# Editing a nanobody against a bacterial RidA family protein

The nanobody covered a patch of its target, a bacterial RidA family protein, made up of a loop near the N terminus, one face of a helix and the loop following that helix. The patch mixed exposed hydrophobic side chains with charged residues and accessible backbone.

Target sequence: MAVDRLDPATLASPVMNLYSQVAIASPGSRLVAIAGQVALDARGALVGEGDLGAQAEQAFRNLRAGLEAAGGTPADLLKYTIHVVDSDPSMIGPVFEAARRAFDGELPLVPSTWLGVAALGLPEWLIEVDGLASVD

Starting nanobody: EVQLVESGGGLVQAGGSLRLSCAASGFTDSKYTYYWYRQAPGKEREWVAAIDYDGYTLYADSVKGRFTISRDNSKNTVYLQMNSLKPEDTAVYYCNVGVDKDGYYSIDYWGQGTQVTVSS

Backbone model:
Amino acid sequence: MAVDRLDPATLASPVMNLYSQVAIASPGSRLVAIAGQVALDARGALVGEGDLGAQAEQAFRNLRAGLEAAGGTPADLLKYTIHVVDSDPSMIGPVFEAARRAFDGELPLVPSTWLGVAALGLPEWLIEVDGLASVD
Amino acid sequence: EVQLVESGGGLVQAGGSLRLSCAASGFTDSKYTYYWYRQAPGKEREWVAAIDYDGYTLYADSVKGRFTISRDNSKNTVYLQMNSLKPEDTAVYYCNVGVDKDGYYSIDYWGQGTQVTVSS
């Protein structure tokens, strides 16, 4: 296990049990940064046009693919950041459900940040997810 | 074994109200987030509302202002008060619980569902 996770008593309990407050890399591990992932498949085609849930699932699958390309597993995630166009709290449930599907029903509880943004790189992109991991 | 049992569904006229219940059993010492989902015929299951152990709530936009989720931690029961019901709310409603499983948030525990039918 490359990453330790904790919720210190000096911080609020994680809201909705959707994340951990702190993640700690193992000594000697390699820090991996994963670029922001949008809902493009490996050929560069958009998956789920106009469909936030479908785009979220593909974006998280791409995050997982980047992690695996670095030799990591989901247990190696340190943090991810979610950028959602025109964010509303009603989107949180569907996006995390899509993330869980992308991770085969077991989304790691790691630090996460949710941000609403006015736009992403192209107007058809509704969500973008980047991440950090600790591998080796 | 974890079990979730939904009840309170039925037939109601548009504009009416129903209160759904979900009784949870078989959980050991964990704090849980409860979810309500629904599935209309021919559609994918969709999230409706959630409540965490501390009482924070989230709602789908389609039900905001009409539905209220609540919980009674002493009975391990979650409720969904559904007001101003519309024919579009017709679906099987499912209760679901997310739990921490070895550092992963798992939502593999589902109830059998309760039917809600809203007639015009």

All structures were predicted, and the effect of each edit was deduced from the computed interface rather than measured. Numbering runs sequentially along each chain, not by an antibody scheme, and residues belong to the nanobody unless marked as the target's.

At the start, T33 in CDR1 and D52, Y56 and L58 in CDR2 surrounded target M16. Framework residues Y37 and W47 lay against the helix, and K64 formed a salt bridge with target D88. CDR3 met target R100 and made backbone hydrogen bonds with target L107 and L109.

1. Y56R and G103F were together computed to be favorable, and the variant became the current lead. In CDR2, Y56 had rested against target V15 and M16; arginine kept the valine contact and hydrogen-bonded to the backbone of target S13. In CDR3, F103 retained glycine's backbone bond to target L109 while laying a ring against target R5, L6, S20 and L109. Either the polar contact or the added burial could have contributed.

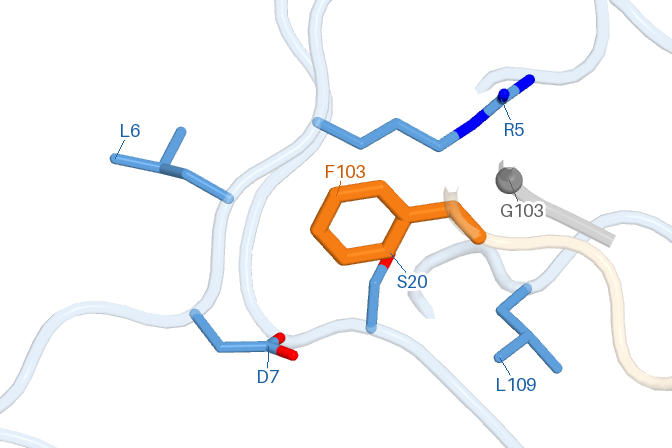
G103F beside target R5, L6, S20 and L109, with the old side chain gray, the new one orange and target residues blue. The close-ups each come from a single predicted structure, whose polar contacts are dashed; some don't hold up in repeat predictions, and the text doesn't count them.

2. R56T with F103G was expected to hurt greatly, and the current lead stood. The variant could not be placed reliably on the target. Glycine removed the ring at 103, and threonine was probably too short to reach as arginine had toward target S13 and V15.

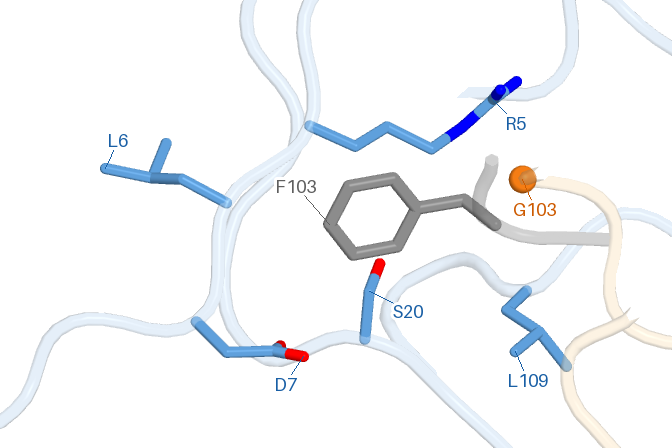
F103G laid onto the earlier pose, near target R5, L6, S20 and L109.

3. The CDR2 edits I51M and D52W were computed to be strongly unfavorable and were dropped. No dependable binding pose emerged. I51 had only grazed target M16, whereas D52 had lain against it and hydrogen-bonded to its backbone. A bulky indole may have fitted that polar niche poorly, although the edits were not separated.

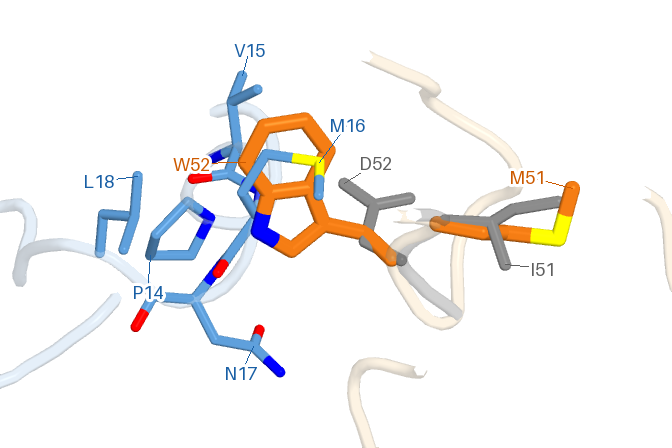
D52W and I51M superimposed on the earlier pose, along target P14 to L18.

4. In CDR3, D100I and I107T were expected to help, and both entered the current lead. Position 100 still touched target L109, and position 107 still touched target R100. Meanwhile F103 moved from target R5, L6 and S20 to target P74, A75 and P108. Removing a charge beside a leucine was one plausible benefit, but the smaller residue at 107 or the relocated ring could also have mattered.

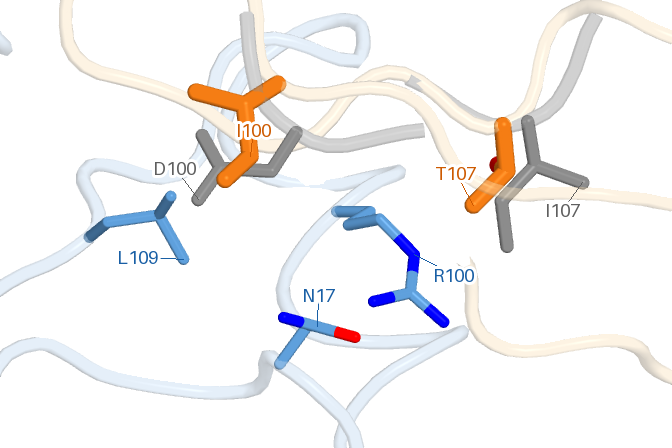
D100I and I107T with target N17, R100 and L109.

5. K31R, T33V, Y104F and Y105L were computed to be favorable as a group and were carried forward. R31 made a backbone hydrogen bond to target N17, which lysine had scarcely reached. V33 gave up threonine's hydrogen bonds to target M16 and N17 but nestled against both. F104 stayed beside target E106 and lost target G105, while L105 stayed beside target L109 and lost target N17. Shedding hydroxyl groups may have made the surface easier to bury, though no edit could be credited alone.

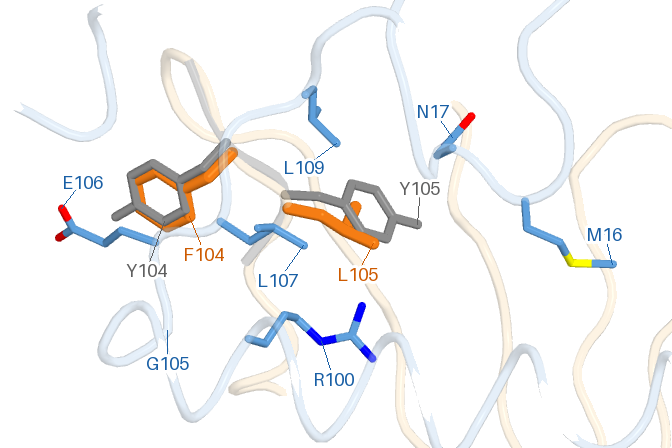
Y105L and Y104F among target N17, G105, E106 and L109.

6. Combining R31K with F103Q was expected to hurt, so neither was kept. K31 preserved the backbone bond to target N17. Q103 maintained the contacts with target R5 and L109 and added a hydrogen bond to that arginine, while F104 reached target L107. These contacts did not explain the decline.

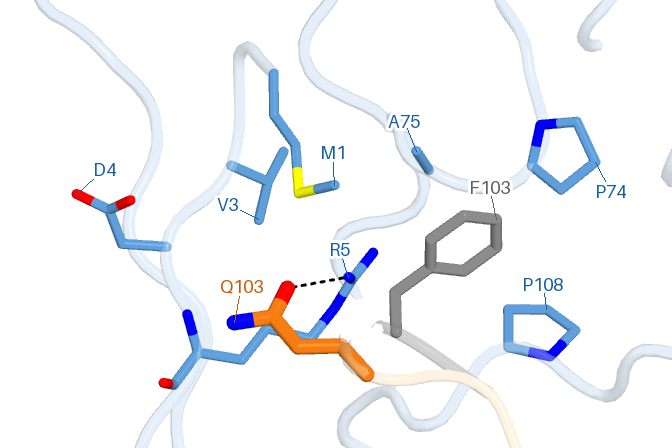
F103Q near target R5, P74, A75 and P108.

7. A large unfavorable effect was computed for D52M, D54L, R56V and L105S, and the set was discarded. Its position on the target was uncertain. In the current lead, D52, D54 and R56 had hydrogen-bonded along the target loop from S13 to M16, which their nonpolar replacements' side chains could not do. Serine also removed the leucine that had met target L109. Any of these losses might have been responsible.

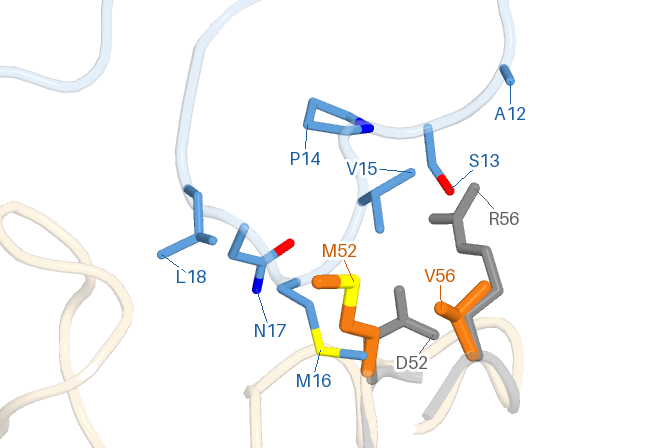
R56V and D52M laid onto the earlier pose, beside target A12 to L18.

8. The reversions R56Y and F103G were computed to be roughly neutral, leaving the current lead in place. Y56 touched target V15 without arginine's hydrogen bonds to target S13 and P14. G103 lost target R5 but kept the backbone bond to target L109, and F104 gained target L107. The pair adopted in trial 1 thus seemed dispensable in this background.

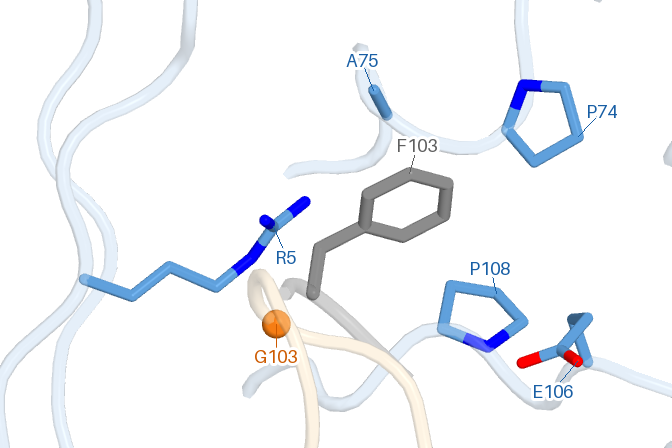
F103G with target R5, P74, A75, E106 and P108.

9. R56Y with Y59H was expected neither to help nor to hurt appreciably, and was not adopted. Tyrosine again kept the contact with target V15 and forfeited the hydrogen bonds, suggesting that those bonds were optional. At the end of CDR2, histidine merely brushed target S90, as Y59 had.

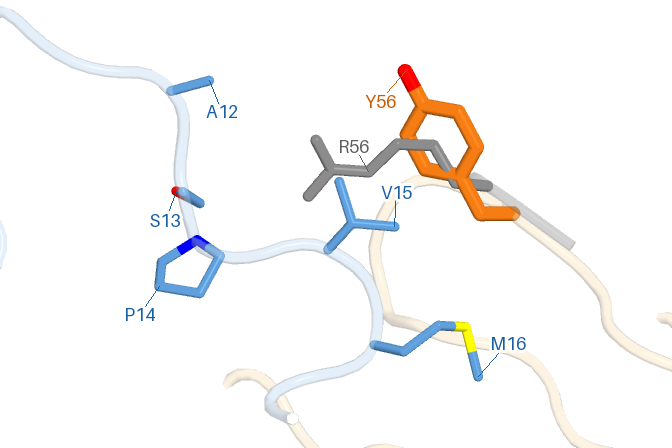
R56Y beside target S13, P14 and V15.

10. Paired with L105E, R56Y was computed to be highly unfavorable, and the current lead was retained. The prediction settled on no trustworthy pose. Because R56Y had been tolerated in trials 8 and 9, suspicion fell on L105E, which put a carboxylate where leucine had made a hydrophobic contact with target L109.

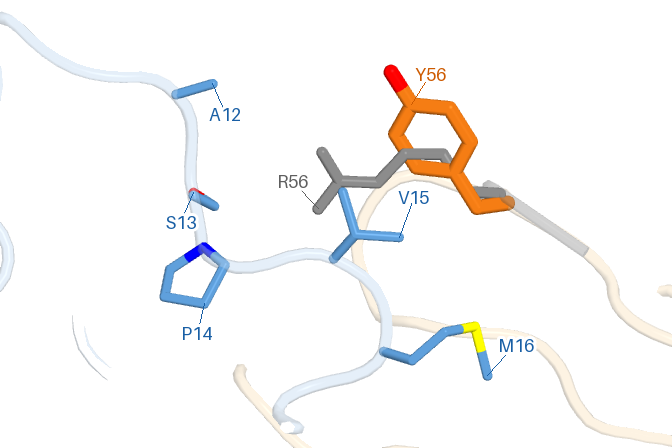
R56Y and the target segment from A12 to M16.

11. I51F and L105N were expected to hurt badly and were set aside. Neither new residue held a consistent contact, so position 105 no longer met target L109. R56 lost its bond to the backbone of target S13, and T107 left target R100. New contacts from R31 to target D7 and from Y53 to target S13 and P14 evidently did not compensate. A polar residue at 105 was again suspect, though added bulk at 51 could have contributed.

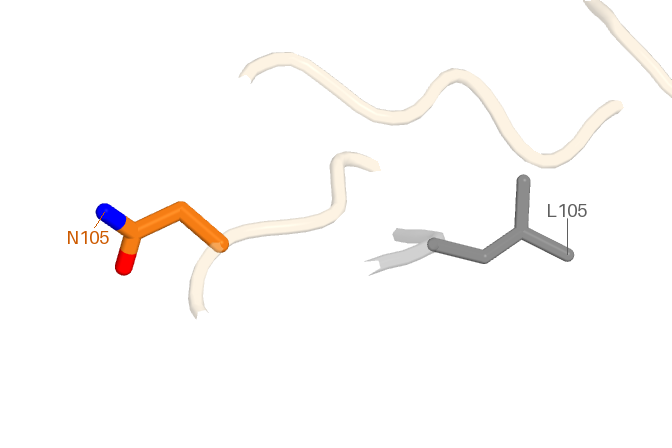
L105N with the old binder laid onto the new pose and no target residue close enough to draw.

12. For D52E with Y59W, the computed effect was severely unfavorable, and neither edit survived. No reliable complex was obtained. Glutamate preserved the charge, but its extra methylene may have misplaced the group that bonded to the backbone of target M16. The larger ring at 59, a position on the fringe near target S90, could not be excluded as a cause.

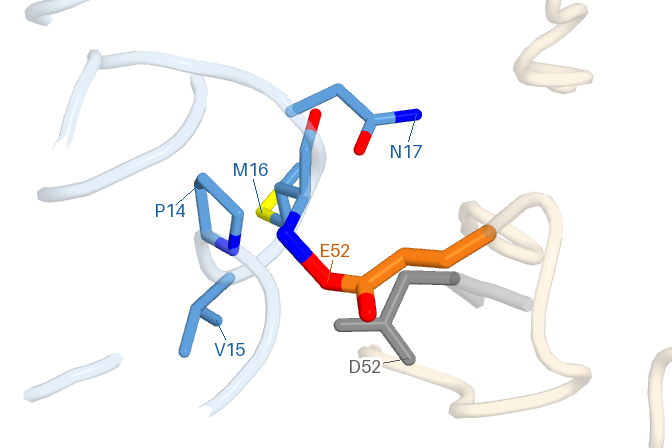
D52E near target P14, V15, M16 and N17.

13. Y35R and T57K were expected to make little difference, and the current lead stayed. Y35 had been marginally in contact with target M16 and R100; R35 brought a like charge near the latter. K57, like threonine, only skimmed target M16. R56 lost its bond to the backbone of target S13 and T107 parted from target R100, so those same losses probably did not account for trial 11.

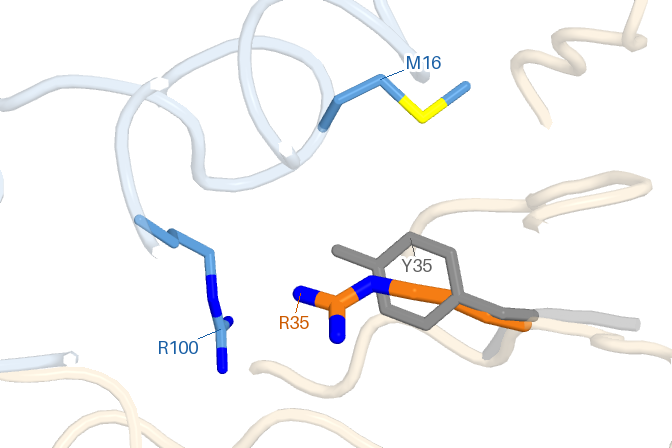
Y35R with target M16 and R100.

14. A50L and F103Y were computed to be very unfavorable and were not retained. In CDR2, L50 pressed against target M16, which alanine had hardly reached, while V33 lost its contact there. Y103 kept its contact with target R5 and backbone bond to target L109, and added packing against target S20 and L109. Y53 and L58 also gained contacts. Leucine may have crowded the space around the methionine, but the contacts gave no firm explanation.

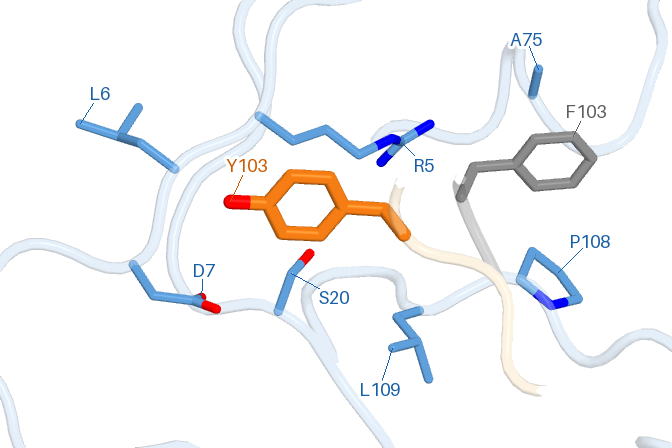
F103Y among target R5, S20 and L109.

15. R31L together with L105Q was expected to hurt considerably, leaving the current lead unchanged. Neither replacement engaged the target steadily, whereas R31 had bonded to target N17 and L105 had touched target L109. F103 also lost its backbone bond to target L109, and T107 left target R100. The result fitted a preference for hydrophobic character at 105, without isolating it.

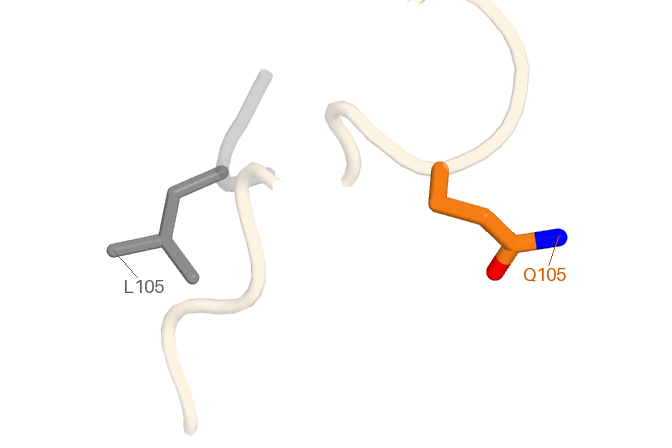
L105Q with the old binder superimposed on the new pose and no target residue within drawing range.

16. Y32I and I100N were computed to be favorable, and this variant became the current lead. I32 lost tyrosine's faint contact with target N17. I100 had lain against target N17 and L109, whereas N100 made a backbone hydrogen bond to target N17. The pose shifted: R31 formed a salt bridge with target D7 and met target P14, and Y53 reached target S13. V33 left target N17, Y37 ceased packing against target E97, and R56 lost its bond to the backbone of target S13. The gain may have reflected this reseating more than either side chain's own contacts.

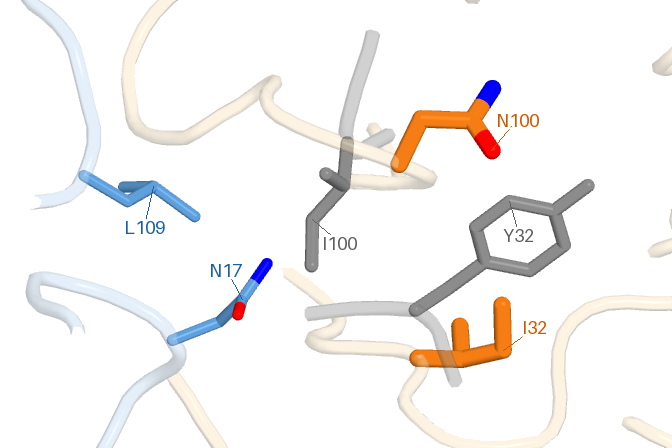
I100N and Y32I with target N17 and L109.

17. The CDR2 edits T57A and Y59V were expected to hurt sharply and were rejected. Little changed locally, as A57 lost a marginal contact with target M16 and V59 remained at the edge of target S90. However, the pose moved again. R31 exchanged target D7 and P14 for hydrogen bonds to target S13 and N17, Y53 left target S13, and V33 regained target N17. The replaced residues may have supported the shape of CDR2.

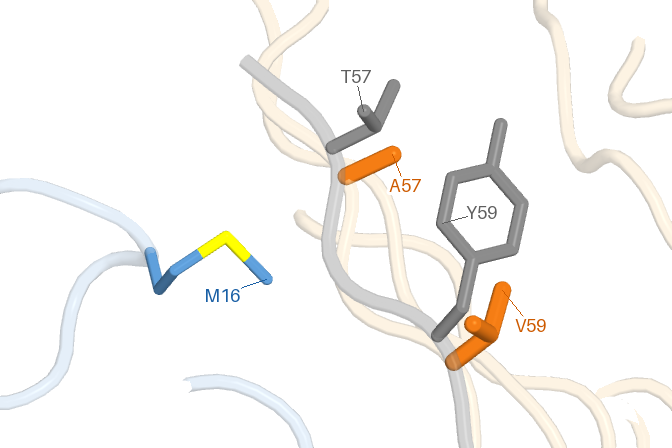
Y59V and T57A with target M16.

The best design came from trial 16 and was computed to be far more favorable than the start, with a confidently predicted interface. It carried K31R, Y32I, T33V, Y56R, D100N, G103F, Y104F, Y105L and I107T.

Final nanobody: EVQLVESGGGLVQAGGSLRLSCAASGFTDSRIVYYWYRQAPGKEREWVAAIDYDGRTLYADSVKGRFTISRDNSKNTVYLQMNSLKPEDTAVYYCNVGVNKDFFLSTDYWGQGTQVTVSS

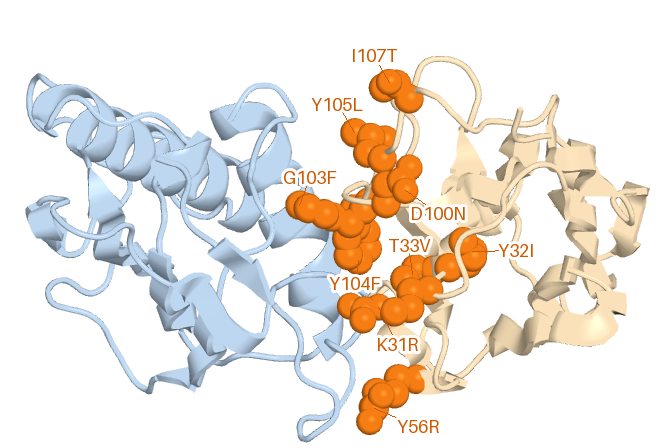
The final complex, with the target pale blue, the nanobody pale orange and side chains differing from the start as orange spheres.

The predictions favored a binder that surrounded target M16 with aliphatic V33 and L58 while offering the short carboxylate of D52 to its backbone. Y53 and N100 added hydrogen bonds along that loop, and R31 paired with target D7. Either arginine or tyrosine at 56 could cover target V15. Along the helix, W47 lay over target G93 and P94 and Y37 hydrogen-bonded to target E97, with salt bridges from K64 to target D88 and from D102 to target R100. CDR3 supplied a hydrophobic face: in the final model, F103 met target L18, F96, L107 and L109, F104 met target L18, G93, F96 and E97, and L105 lay against target E97.

The predictions disfavored variants with a small polar, amide or acidic residue at 105, any tested replacement of D52, larger or reshaped side chains at 50 or 51, short branched residues at 56, or smaller residues at 57 and 59 together. Because every trial combined edits, these preferences remained inferences about individual positions.